A serine at the start of a helix, just past a glycine-rich loop, was the landmark of the site recognized on this carrier domain-containing protein. A series of nanobody mutants was ranked against this target, each made from and compared with the best design so far, the incumbent. All structures and effects on binding came from computation, and none was measured in an experiment.

The target sequence was: MITSKVHAIWGRALNRDDFSDDDNFFILGGNSLTMTRIQREIHAEIGVAVPMDLLFRKSTVKEISEHIGAALSAD

The starting nanobody was: EVQLVESGGGLVQPGGSLTLSCAASGFTLSNADMAWYRQAPGKKRELVAFIPVGGIPFYMDSVKGRFTISRDNAKNSVYLQMNSLRAEDTAVYYCAAHDLVLNLLSWGQGTLVTVSS

Folding the sequences together gives this model.
Amino acid sequence: MITSKVHAIWGRALNRDDFSDDDNFFILGGNSLTMTRIQREIHAEIGVAVPMDLLFRKSTVKEISEHIGAALSAD
Amino acid sequence: EVQLVESGGGLVQPGGSLTLSCAASGFTLSNADMAWYRQAPGKKRELVAFIPVGGIPFYMDSVKGRFTISRDNAKNSVYLQMNSLRAEDTAVYYCAAHDLVLNLLSWGQGTLVTVSS
């Protein structure tokens, strides 16, 4: 569920859907502008504010979904 | 034509320092986020440091405080200062340009860094 939403958010930001949850956002062609969009959409659609430095360090759908899931559970 | 040429790699002892350079041609650095990646044998390529056009650099946790990415727009070059090197830093290091408009990613050929006693 979280993973599916994050995958959709990645796909819209990158204008592509031909990637797996293990693919690195920046290797797929992402940049600082598209990651800022990612941050905003995660907040809007999932309700979690992920710091930009964390998004750069957890740059796959899988990694960031694990973070988001953990953040939601700690609340 | 966009070209990125890395240099500065070599053999260094643990605790040592190296400065990697990336000379860009065919575009102006002000049009792209710049990054250094590395790939150790048998591992996936990973982001090491990222410097947005107008922003603060970001680093992977294992290099934070030891590595510094910088850019010199006048020389159209990006640098990675590597201090306190460890054996686990051994990898081929790649410079990359992340175009802000076209979402295009350009890579250099890589420069080998070996940290060994």

Residues were numbered sequentially along each chain, not by an antibody scheme. In the starting model, the binder's Asp33 in CDR1 hydrogen-bonded to that serine, Ser32. In CDR2, Pro52 also touched the serine, while Phe50 and Phe58 together covered target Phe26, Asp53 and Phe56. Framework residues Tyr37 and Leu47 met target Ile27 and Phe26, respectively, and CDR3 lay along the target from Phe26 to Leu33.

The complex between the target and the F58D mutant was predicted to be less tight than the starting one. Binder Phe58 had rested against target Asp53 and Phe56, but with aspartate there the nanobody could not be placed reliably. The mutation probably both removed a nonpolar contact and brought a negative charge up to an acidic neighbor.

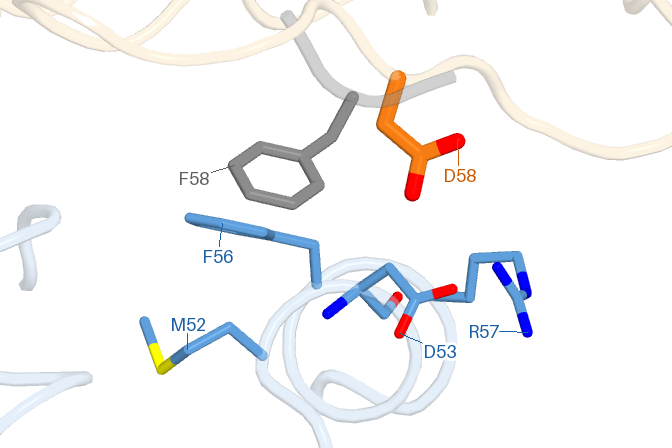
F58D is shown with target Met52, Asp53, Phe56 and Arg57, with the old side chain in gray, the new one in orange and target residues in blue. In every panel, a dashed line is a polar contact in that particular model; the discussion ignores those that don't recur across predictions.

The verdict on N103T was improved predicted binding, and this mutant became the incumbent. In CDR3, Asn103 had formed a hydrogen bond with target Asn31, whereas threonine sat against target Gly29. Glycine leaves the backbone exposed, and a short, branched side chain may have fitted that surface well enough to outweigh the lost bond.

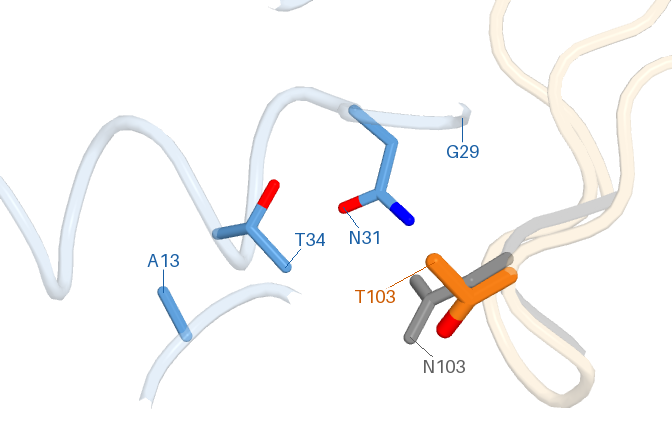
N103T is shown with target Ala13, Gly29, Asn31 and Thr34.

F58L/H98N likely disfavored complex formation, and by a wide margin. In the incumbent, binder Phe58 contacted target Met52, Asp53 and Phe56, while His98 of CDR3 leaned on target Phe26 and hydrogen-bonded to the backbone of Gly30. With both rings replaced by smaller groups, no dependable binding mode emerged. The loss could not be apportioned between the two mutations.

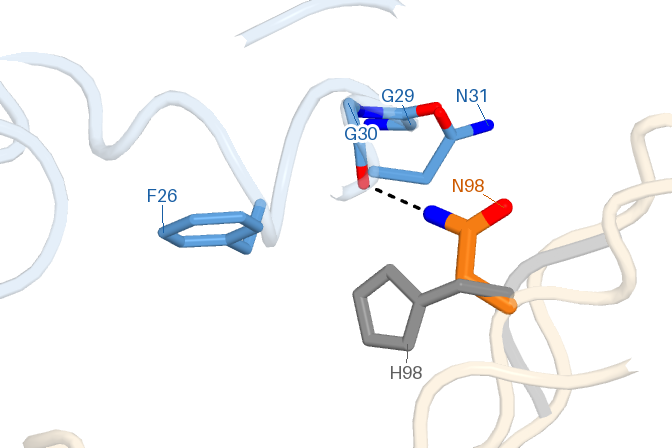
H98N is shown with target Phe26, Gly29, Gly30 and Asn31.

Relative to the incumbent, Y59N weakened the modelled association with the target. Tyr59 of CDR2 had only grazed target Phe56, and asparagine made no lasting contact. Nearby, however, binder Pro52 lost its contact with target Ser32, as did binder Phe58 with target Met52. The tyrosine may therefore have served mainly to hold its neighbors in position.

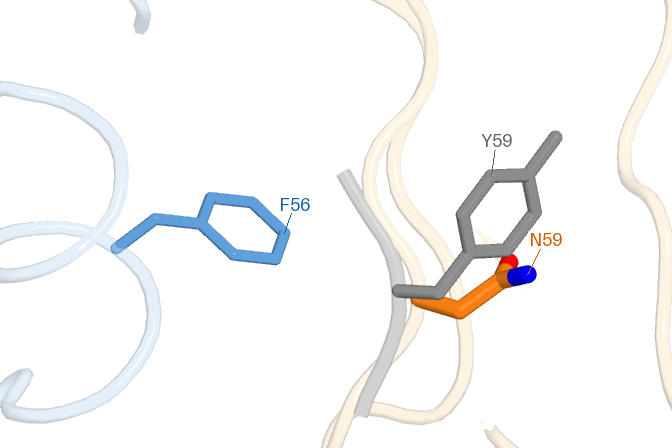
Y59N is shown with target Phe56.

The F50S mutant was predicted to bind far less tightly than the incumbent. Binder Phe50 had reached target Phe26, Asn31 and Phe56, and without it the position of the nanobody became uncertain. Serine, being small and polar, presumably could not fill the space between the target's two aromatic rings.

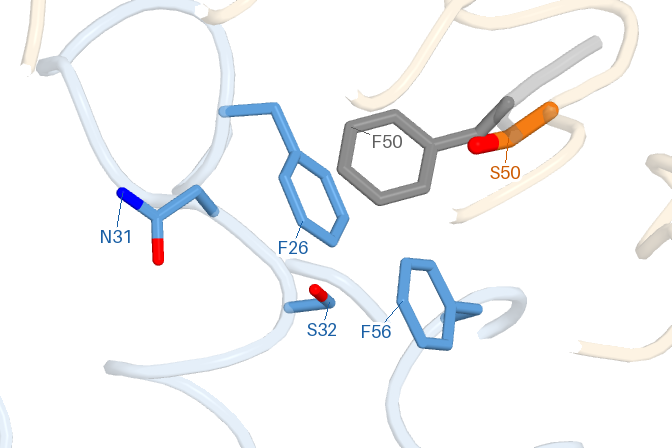
F50S is shown with target Phe26, Asn31, Ser32 and Phe56.

For L29F/P52T, the computed verdict was improved binding, and both mutations joined N103T in the incumbent. Neither leucine nor phenylalanine at CDR1 position 29 engaged the target consistently, and Thr52 lay against target Ser32 as proline had. The contacts changed elsewhere: framework Met60 now touched target Arg57, and framework Asp61 formed a salt bridge with it. In exchange, binder Leu47 and Trp107 parted from target Phe56 and Ile27, respectively, and the backbone of binder Asp99 lost its hydrogen bond to target Asn31. A small resettling of the interface may explain the gain, but neither mutation could be credited alone.

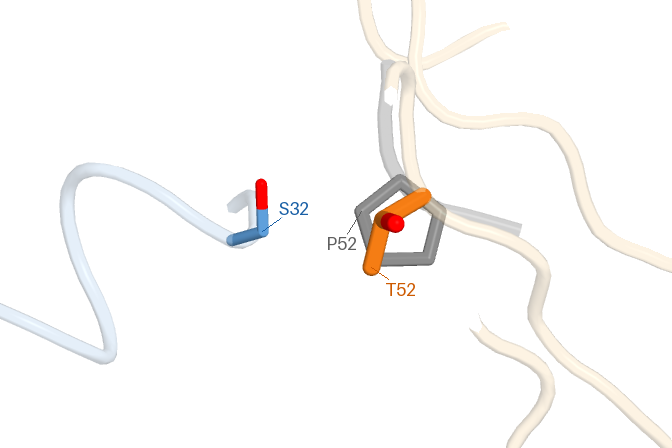
P52T is shown with target Ser32.

G54V/H98L was expected to disfavor complex formation strongly. Position 54 in CDR2 had no persistent target contact before or after the change. Binder Leu98 still touched target Phe26, but its side chain could not make histidine's hydrogen bond to the Gly30 backbone, and a renewed contact between binder Trp107 and target Ile27 did not compensate. The missing bond was a plausible cause, although this mutant alone could not rule out the valine.

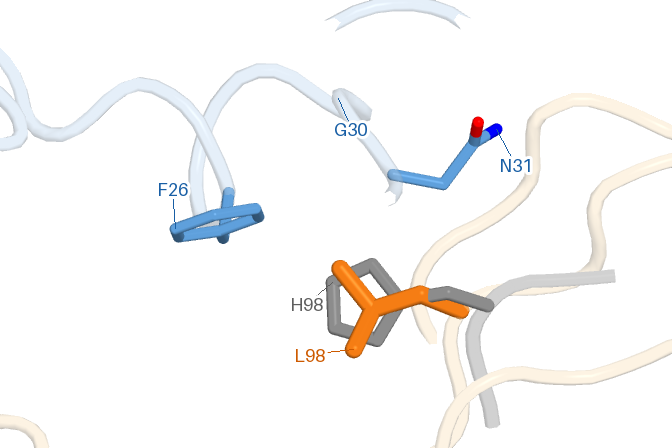
H98L is shown with target Phe26, Gly30 and Asn31.

Compared with the incumbent, H98Y greatly weakened the predicted association. Tyrosine contacted target Phe26, Gly30 and Asn31, and it hydrogen-bonded to the backbone of Phe26 instead of Gly30. Meanwhile, binder Leu105 came away from target Ile27. A ring and a hydrogen bond were evidently not sufficient, perhaps because the longer side chain displaced neighboring parts of CDR3.

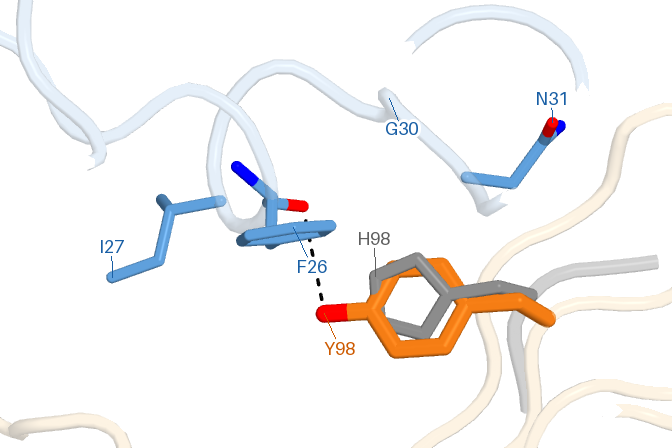
H98Y is shown with target Phe26, Ile27, Gly30 and Asn31.

The complex with the G54V single mutant was computed to be about as tight as that of the incumbent, and the mutation was not kept. Like glycine, valine made no stable contact with the target. Its neutrality pointed to H98L as the source of the large loss in the earlier double mutant.

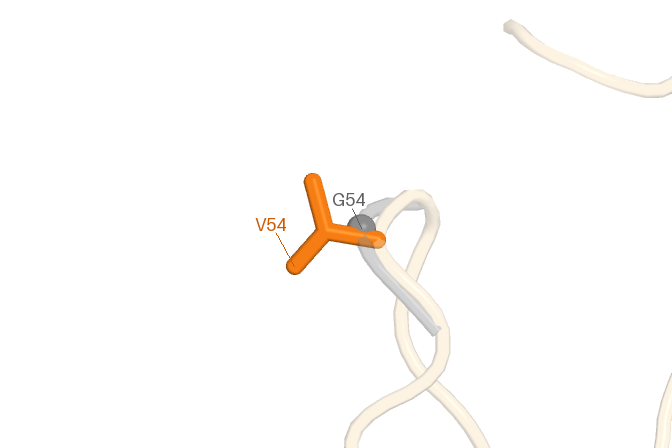
G54V is shown with no target residue close enough to be drawn.

The verdict on D33H was sharply reduced predicted binding. Binder Asp33 had hydrogen-bonded to both the side chain and the backbone of target Ser32, whereas histidine found no steady partner. The nanobody shifted, so that its Leu47 and Phe50 left target Phe26 and its Thr52 left Ser32. Framework Lys44 instead met target Asp22 and Asp23, forming a salt bridge with the latter. A carboxylate suits the exposed backbone amides at the start of a helix, and this pairing probably anchored the whole orientation.

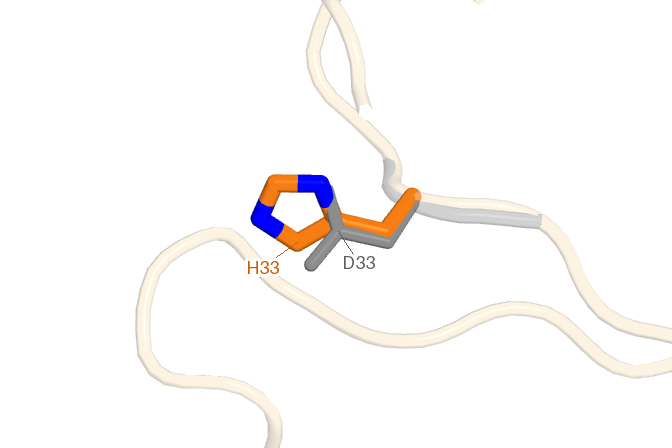
D33H is shown with the old binder laid onto the new pose and no target residue near enough to be drawn.

H98A likely disfavored complex formation to a large degree. Alanine merely brushed target Asn31, retaining neither the contact with Phe26 nor the bond to Gly30. Since small, aliphatic and larger aromatic replacements had all fared badly, histidine seemed to supply a particular combination of size and hydrogen-bonding geometry.

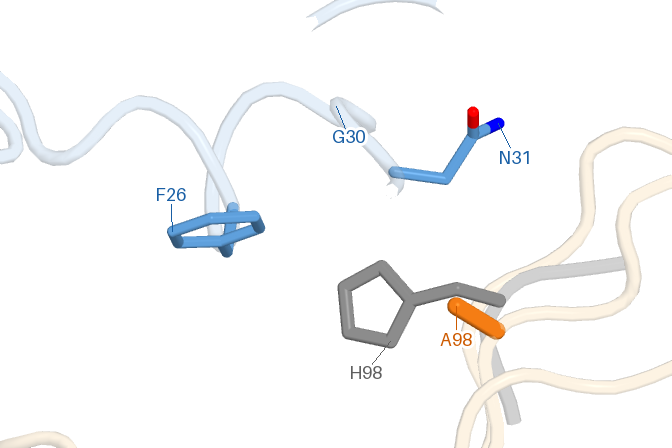
H98A is shown with target Phe26, Gly30 and Asn31.

Relative to the incumbent, L105Y severely weakened the modelled association. Leu105 of CDR3 had made a simple nonpolar contact with target Ile27. Tyrosine kept that contact, reached target Gly29 and added a hydrogen bond to the Ile27 backbone. These contacts did not explain the loss, although accommodating a large, rigid ring may have carried a cost.

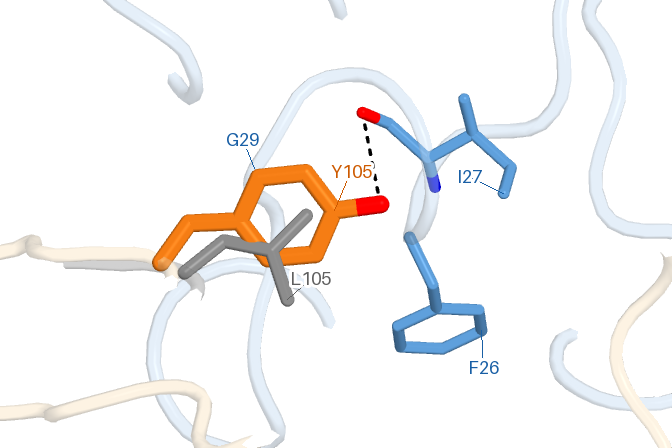
L105Y is shown with target Phe26, Ile27 and Gly29.

The F50D mutant was predicted to hold the target far less tightly than the incumbent did. The ring that had lain against target Phe26 and Phe56 was gone, and no trustworthy arrangement of the complex was found. As with serine, the side chain was probably too small and polar for this patch, and burying a charge would have added a further penalty.

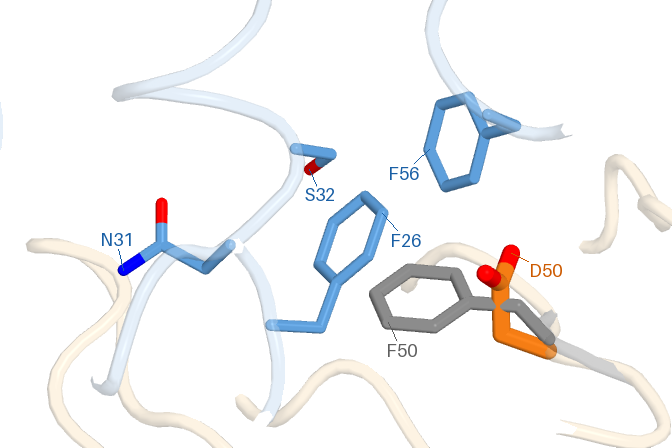
F50D, laid onto the earlier design's pose, is shown with target Phe26, Asn31, Ser32 and Phe56.

For F50Y, the verdict was improved binding in the model, and this mutant became the incumbent. Tyrosine preserved the contacts with target Phe26 and Phe56 and added a hydrogen bond to the backbone of Ser32, although binder Thr52 no longer touched that serine. Unlike serine or aspartate at binder position 50, it offered a polar group without giving up the ring, which probably let it satisfy both the nonpolar patch and its polar edge.

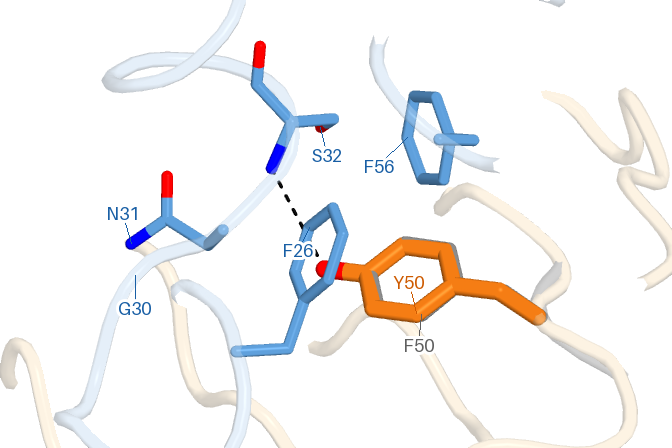
F50Y is shown with target Phe26, Gly30, Asn31, Ser32 and Phe56.

D33L was expected to disfavor complex formation heavily. Leucine resembles aspartate in its branching, but its side chain could not accept the hydrogen bonds from target Ser32, and the mutant had no well-defined placement on the target. Together with D33H, this suggested that the position depended on the chemistry of the carboxylate more than on filling space.

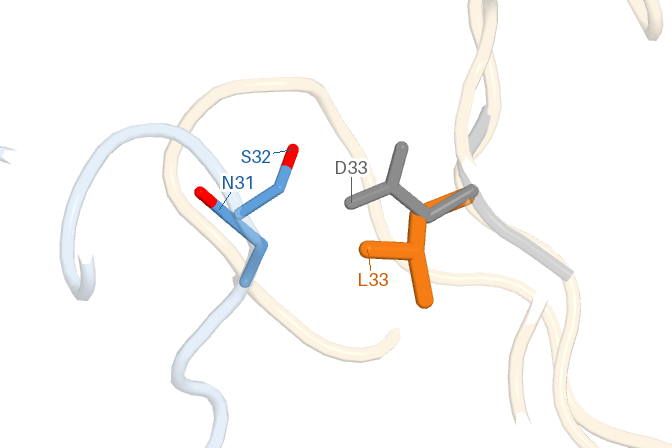
D33L, laid onto the earlier design's pose, is shown with target Asn31 and Ser32.

Against the incumbent, L105F weakened the predicted association. Phenylalanine rested on target Ile27 just as leucine had, so the contacts offered no clear cause. Both aromatic replacements had lost ground, however, which suggested that this spot better accommodated a smaller aliphatic side chain.

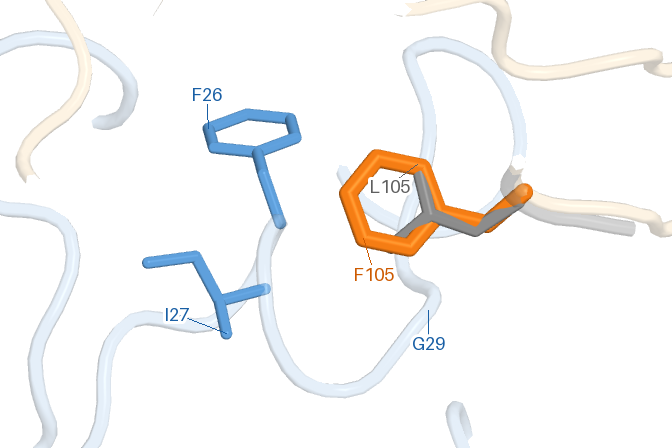
L105F is shown with target Phe26, Ile27 and Gly29.

The best design of the series thus carried L29F/F50Y/P52T/N103T. It ranked far above the starting nanobody in predicted binding, and its interface was modelled with confidence.

Its sequence was: EVQLVESGGGLVQPGGSLTLSCAASGFTFSNADMAWYRQAPGKKRELVAYITVGGIPFYMDSVKGRFTISRDNAKNSVYLQMNSLRAEDTAVYYCAAHDLVLTLLSWGQGTLVTVSS

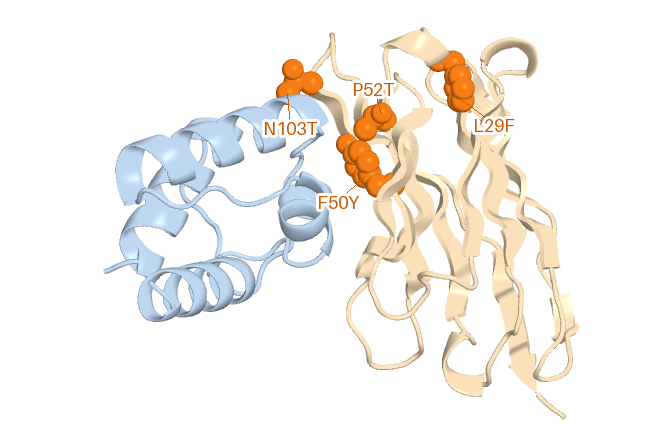
The whole final complex is shown with the target in pale blue, the binder in pale orange and the side chains that differ from the start as orange spheres.

Overall, the predictions favored a binder that covered the target's Phe26 and Phe56 while hydrogen-bonding to the backbone at Gly30 and Ser32. On the binder, this meant aspartate at position 33 to hold the target serine, histidine at 98 to span target Phe26 and Gly30, and an aromatic ring at 50, preferably tyrosine with its added hydrogen bond. Around this core, they favored binder Phe58 against target Met52, Asp53 and Phe56, with binder Tyr59 as a likely support, along with threonine at 103 and leucine at 105, the latter against target Ile27. Binder Phe29 and Thr52 were supported only as a pair, which came with framework contacts to target Arg57.

The predictions argued against small polar or acidic residues at binder position 50, aspartate at 58, asparagine at 59, aromatic rings at 105, and every tested replacement of Asp33 or His98. An added hydrogen bond was no guarantee of a gain: it accompanied better predicted binding where the side chain also kept the shape that already fitted.